Side-chain substitutions in a minibinder against HapK

The target is the REDY-like protein HapK from Pseudomonadota.

Target sequence: MSAKTIIVFFNLKSTTDESQYLQWAKESDLPTVNTLSSVSSFEVFKGISIFGQDKPSPWDYFEVIHIDSADAFLNDIQTDEMQKIVEQFQSFAEDAHFIVTENILTA

Starting binder sequence: ESFEKRLERHLRKFIRKLLKKYLKEYEKELKKLKPNSKEAKKIYKKIMKKVAKIAIEEVKKIVEPGSDVIPYIALVVEITKEELKAQ

Computed backbone of the complex, before any changes:
Amino acid sequence: MSAKTIIVFFNLKSTTDESQYLQWAKESDLPTVNTLSSVSSFEVFKGISIFGQDKPSPWDYFEVIHIDSADAFLNDIQTDEMQKIVEQFQSFAEDAHFIVTENILTA
Amino acid sequence: ESFEKRLERHLRKFIRKLLKKYLKEYEKELKKLKPNSKEAKKIYKKIMKKVAKIAIEEVKKIVEPGSDVIPYIALVVEITKEELKAQ
């Protein structure tokens, strides 16, 4: 079992209209990625604040992508549609980090 | 009638046929499971992904070569959800 969780965090570019990003995410990003056979879930979170502090989140947005395996996901994203999704994401976002993680401890 | 409305109508018929095919294919497996169980939901999700993938390829056959199909993916997903619920 080689399931992974990709944790993404990024900011929107100063030139990005947040409503346009959110519309694109709803209409293009989420539907496309969730059709991938290797993706069991894909969720987007807006950064609000640092817990317990009156300070804004250091990142605008976070994504959590549960994938069946890294190899299956790599194969799934080779399509022209996914290449376009990546290009479009990069047009909205900056300082993006894609962290491959594994759930090693479960309660 | 616009191209988009004709495409939507075609995709709905196409997806409905595919869903009937795959639901029949998984019928025995689904019968072994409690309705609304986690296991049953995984099978339905697998069916929806298979149907959506094939329907996206159908869009590629209908639209002009090189056309951007991403705007139609949300439509395919929504139709697939609606038609599965109607089964």

All structures and binding outcomes here are computer predictions, not measurements.

Mutant 1. The binder's lysine 49 changes to serine in helix 2, and alanine 74 to lysine in helix 3. Predicted affinity improves greatly. The starting design has no reliable binding pose, but this one docks. Ser49 hydrogen-bonds to the backbone of target Thr35 and lies against Ser37, while Lys74 rests on target Glu27 and Pro31 and forms a salt bridge with the glutamate. A short polar group and a complementary charge may both help, though their effects cannot be separated. This mutant becomes the running best.

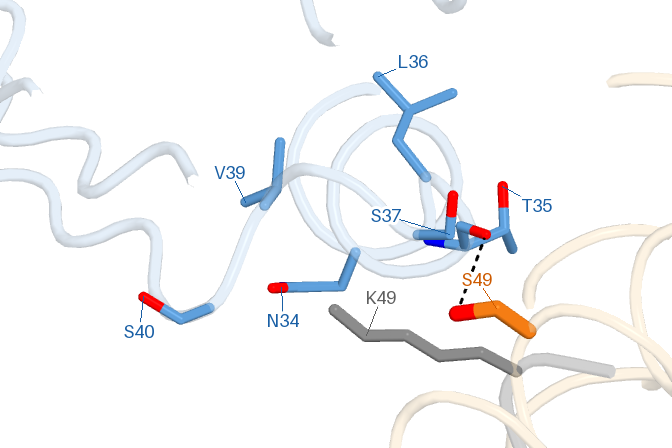
Lysine 49 to serine near target Thr35 and Ser37, with the old side chain gray, the new one orange and target residues blue. Throughout, dashed lines are the polar contacts of just the one model drawn; some don't hold up in repeat predictions, and the text doesn't count them.

Mutant 2. With isoleucine 73 to histidine in helix 3, the computed binding outlook is much poorer. The isoleucine packs against target Pro31, Thr32 and Glu81, whereas the histidine mutant has no dependable pose. A flat, polar ring probably fits this patch less well than a branched hydrocarbon. Ile73 stays.

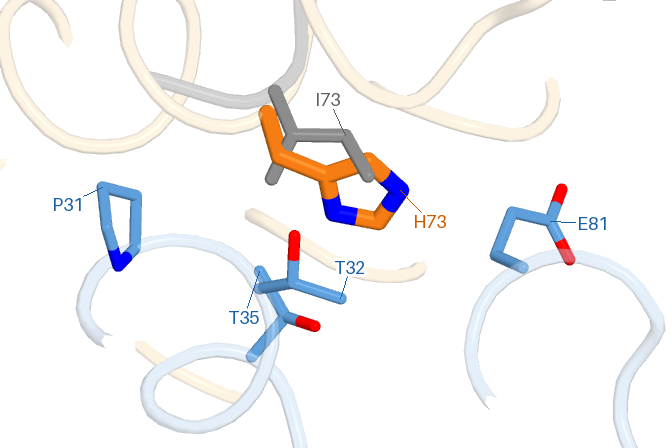
Isoleucine 73 to histidine, with target Pro31, Thr32, Thr35 and Glu81.

Mutant 3. Lysine 42 to alanine, aspartate 68 to isoleucine and isoleucine 73 to threonine are predicted to render the binder far less potent than the running best. No convincing pose remains. The binder's Lys42, in helix 2, only grazes target Asp68, but its own Asp68, in a loop, forms a salt bridge with target Lys84 that isoleucine cannot make. Threonine also offers less nonpolar surface at 73. Any of these could matter, and none is kept.

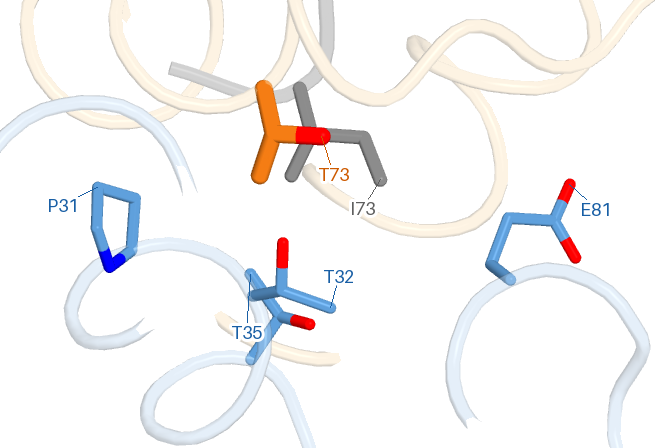
Isoleucine 73 to threonine, with target Pro31, Thr32, Thr35 and Glu81.

Mutant 4. For the variant with aspartate 68 to glycine, isoleucine 73 to phenylalanine and valine 77 to isoleucine, modelled affinity declines sharply. Docking becomes uncertain. Glycine removes the charge facing target Lys84, and the other substitutions add bulk to helix 3 near target Pro31, which the binder's Val77 only brushes. Lost charge pairing or crowding could be responsible. The running best stands.

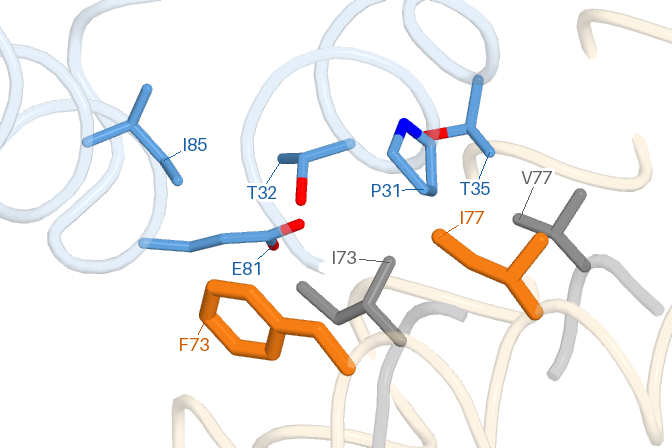
Isoleucine 73 to phenylalanine and valine 77 to isoleucine, with target Pro31, Thr32, Thr35, Glu81 and Ile85.

Mutant 5. Isoleucine 56 to tyrosine and lysine 60 to tyrosine, both in helix 2, give a strongly negative binding forecast. In the running best, Ile56 lightly touches target Thr35 and Glu81, and Lys60 forms a salt bridge with Glu81. The rings add bulk and give up that charge pair, which may explain why the mutant finds no settled pose. Both are discarded.

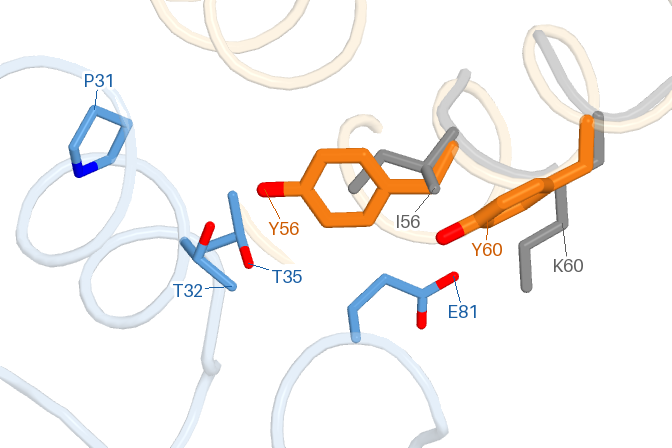
Lysine 60 to tyrosine and isoleucine 56 to tyrosine, overlaid on the earlier pose near target Thr35 and Glu81.

Mutant 6. Changing isoleucine 56 to leucine and isoleucine 70 to valine is expected to make the binder much less potent. The pose is no longer reliable. While Ile56 is peripheral, Ile70 in helix 3 nestles among target Ser28, Glu81, Lys84 and Ile85. Valine is a carbon shorter and may underfill that site, although the leucine could also contribute. Both isoleucines remain.

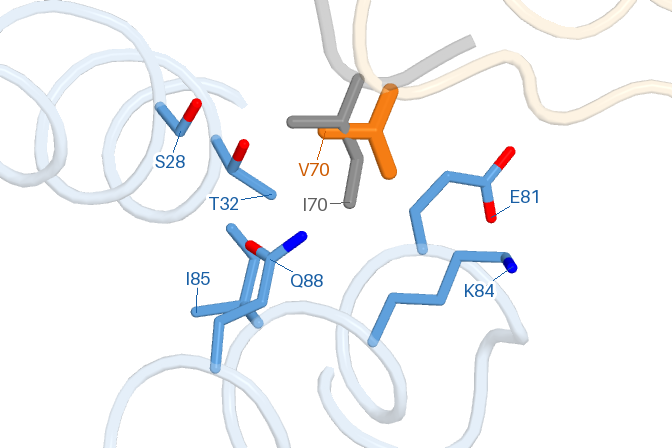
Isoleucine 70 to valine, with target Ser28, Glu81, Lys84 and Ile85.

Mutant 7. For lysine 42 to asparagine with aspartate 68 to asparagine, predicted affinity falls steeply. The mutant lacks a credible pose. Asparagine nearly matches aspartate in shape but cannot form its salt bridge with target Lys84, suggesting that the charge matters. Position 42 loses its charge near target Asp68 at the same time, however, so the cause is not isolated. Neither substitution is retained.

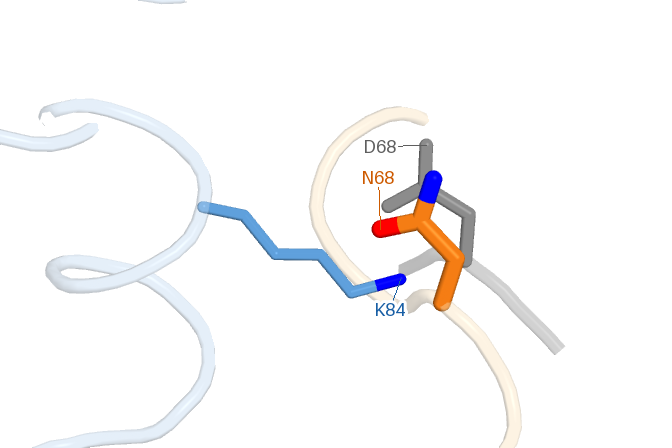
The binder's aspartate 68 to asparagine, with target Lys84.

Mutant 8. With valine 69 to phenylalanine and lysine 74 to arginine, the modelled outlook for binding is far worse. The loop residue Val69 sits against target Glu81, and Lys74 pairs with target Glu27, but the mutant cannot be placed with confidence. Arginine preserves the positive charge, so the size or shape of either new side chain is a more plausible cause. The running best is unchanged.

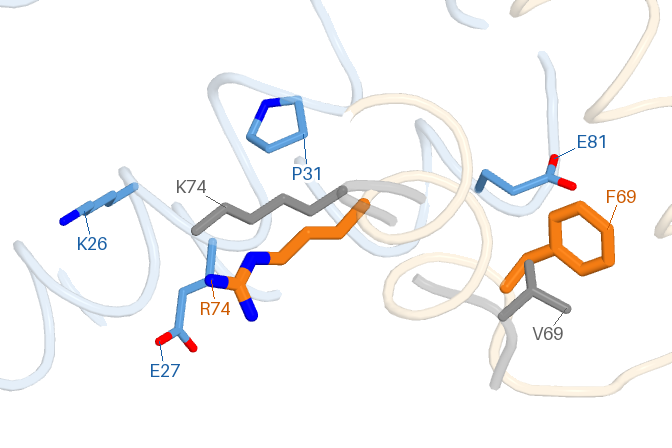
Lysine 74 to arginine and valine 69 to phenylalanine, with target Lys26, Glu27, Pro31 and Glu81.

Mutant 9. Lysine 45 to arginine, in helix 2, is predicted to make the binder more potent than the running best. The lysine hydrogen-bonds to the backbone of target Asn34, Leu36 and Val39. Arginine instead bonds to the backbone of Ser37, lies against Ser40 and forms a salt bridge with the target's Asp68. Its longer reach and broad guanidinium group seem to outweigh both the old bonds and some packing lost between binder Asp68 and target Lys84. Arg45 is carried forward.

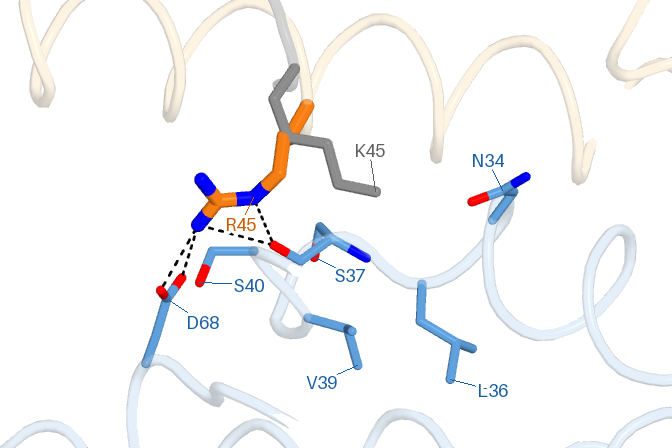
Lysine 45 to arginine, with target Asn34, Leu36, Ser37, Val39, Ser40 and Asp68.

Mutant 10. For the variant with lysine 34 to proline in a loop, methionine 48 to lysine in helix 2 and valine 76 to isoleucine in helix 3, computed affinity improves. None of these positions touches the target consistently, before or after, so contacts do not explain the gain. An effect on the binder's own fold is possible. All three join the running best.

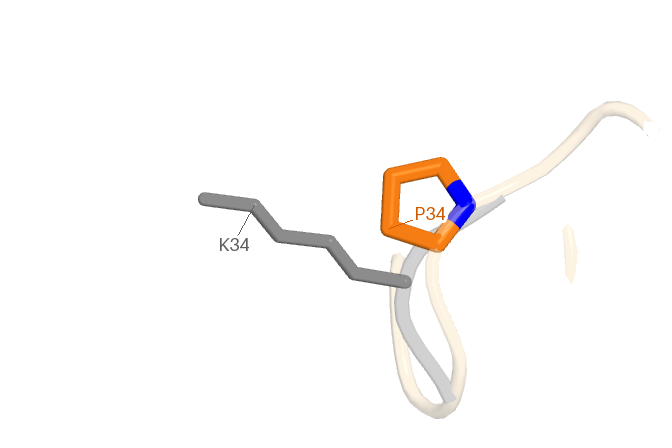
The binder's lysine 34 to proline, with no target residue close enough to draw.

Mutant 11. Threonine 80 to isoleucine, in helix 3, has a roughly neutral predicted effect on binding. Neither side chain makes lasting contact with the target, so the added nonpolar surface apparently has nothing there to cover. Thr80 is kept.

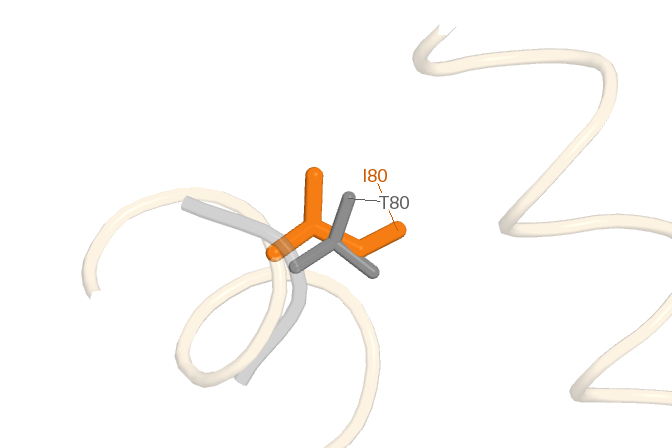
Threonine 80 to isoleucine, with no target residue close enough to draw.

Mutant 12. Isoleucine 54 to glutamate, valine 63 to isoleucine and valine 77 to asparagine are together expected to make the binder more potent. Positions 54, in helix 2, and 63, in a loop, make no steady target contact. Val77 merely skims target Pro31, Asn34 and Thr35, whereas Asn77 hydrogen-bonds to the backbone of Pro31. That bond may contribute, but it is not tested alone. Although binder Ile73 loses its contact with target Glu81, this mutant becomes the running best.

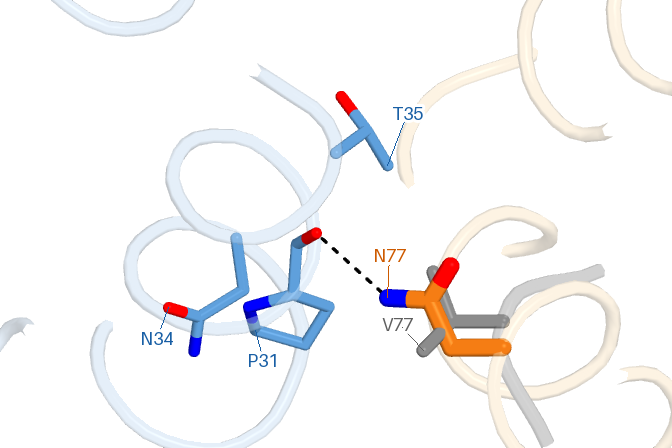
Valine 77 to asparagine, with target Pro31, Asn34 and Thr35.

Mutant 13. For arginine 45 to tyrosine with isoleucine 73 to asparagine, predicted affinity drops heavily. No trustworthy pose emerges. Tyrosine cannot reproduce the arginine's salt bridge with target Asp68, and asparagine puts a polar amide where isoleucine covers target Pro31 and Thr32. Either mismatch might suffice, and both substitutions are dropped.

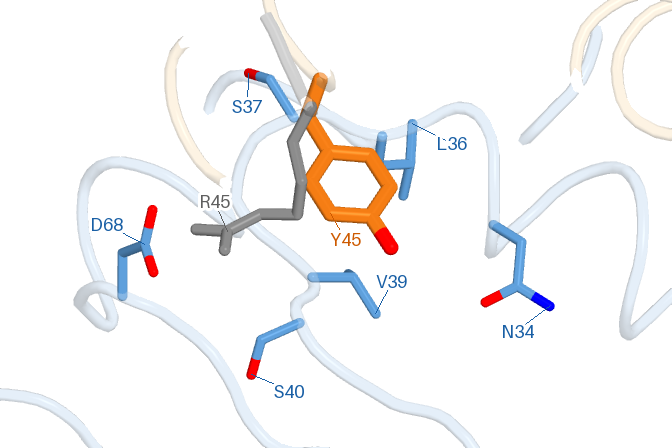
Arginine 45 to tyrosine, overlaid on the earlier pose near target Ser37, Ser40 and Asp68.

Mutant 14. Lysine 42 to alanine, isoleucine 56 to leucine and valine 69 to alanine make the computed binding outlook much worse. The mutant still docks, but the alanines no longer hold the contacts that Lys42 makes with target Asp68 and Val69 with target Glu81. Leu56 packs more fully against Glu81 than isoleucine does, yet this apparently fails to compensate and may carry a cost of its own. The running best stands.

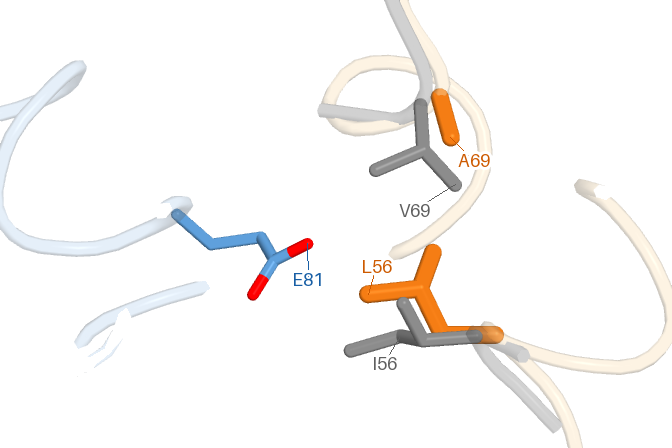
Isoleucine 56 to leucine and valine 69 to alanine, with target Glu81.

Mutant 15. Arginine 45 to lysine, alanine 52 to glycine and isoleucine 73 to valine are predicted to leave the binder far less potent. Its placement becomes uncertain. Lysine reverses the gain of mutant 9, but it supports docking in mutant 1 and is unlikely to be the whole explanation. Glycine removes the methyl group resting on target Thr35 and may loosen helix 2, while valine offers less cover for target Pro31 and Thr32. None is adopted.

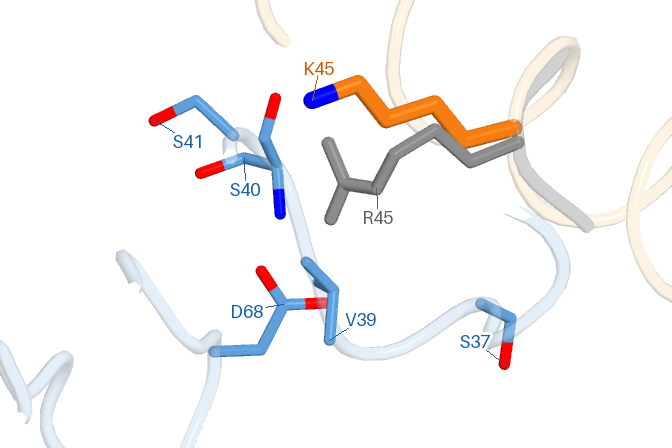
Arginine 45 to lysine, overlaid on the earlier pose near target Ser37, Ser40 and Asp68.

Mutant 16. For arginine 45 to methionine with isoleucine 56 to aspartate, modelled affinity declines greatly. There is no well-defined pose. Methionine is long but lacks the charge and hydrogen-bond donors that arginine presents to target Asp68 and Ser37. Aspartate brings a negative charge near target Glu81 and may be repelled. Neither is kept.

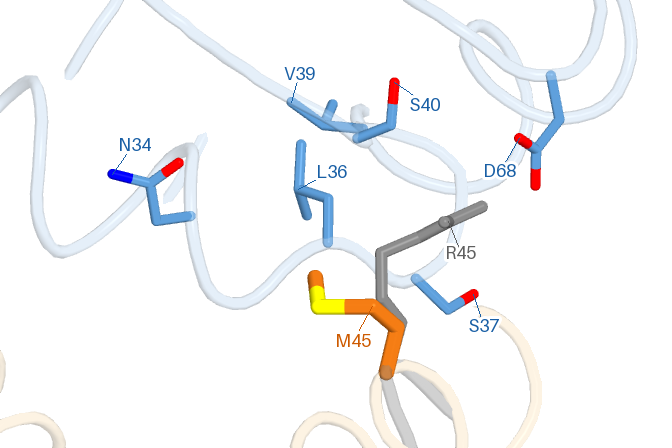
Arginine 45 to methionine, overlaid on the earlier pose near target Ser37, Ser40 and Asp68.

The best design overall is mutant 12, which accumulates the substitutions of mutants 1, 9, 10 and 12. It has a confidently modelled interface and is predicted to bind far better than the starting design.

Final binder sequence: ESFEKRLERHLRKFIRKLLKKYLKEYEKELKKLPPNSKEAKKIYRKIKSKVAKEAIEEVKKIIEPGSDVIPYIKLINEITKEELKAQ

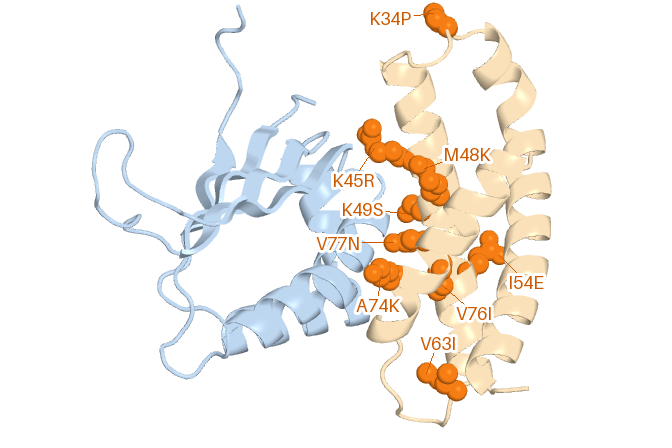
The final complex, with the target pale blue, the binder pale orange and side chains that differ from the start as orange spheres.

Against HapK, the predictions favor close nonpolar packing flanked by complementary charges. On binder helix 3, they favor isoleucine at 70, among target Ser28, Glu81, Lys84 and Ile85, and at 73, over target Pro31 and Thr32. Every mutant that replaces Ile73 fares much worse, though only histidine is tested alone. Binder Val69 adds packing on target Glu81, and binder Ala52 on target Thr35.

Around these, the favored design pairs its Arg45 with target Asp68, its Lys60 with target Glu81, its Asp68 with target Lys84 and its Lys74 with target Glu27. Its Lys42 also rests on target Asp68. Small polar side chains at binder positions 49 and 77, serine and asparagine, hydrogen-bond to the target backbone at Thr35 and Pro31. Of these charged and polar choices, only the benefit of Arg45 is shown in isolation.

The predictions argue against neutralizing the paired charges, shrinking the packing residues or placing aromatic rings at 56, 60, 69 or 73, although most of this evidence comes from combined substitutions. Further negative charge near target Glu81 also looks unpromising, since binder Glu57 already lies close to it.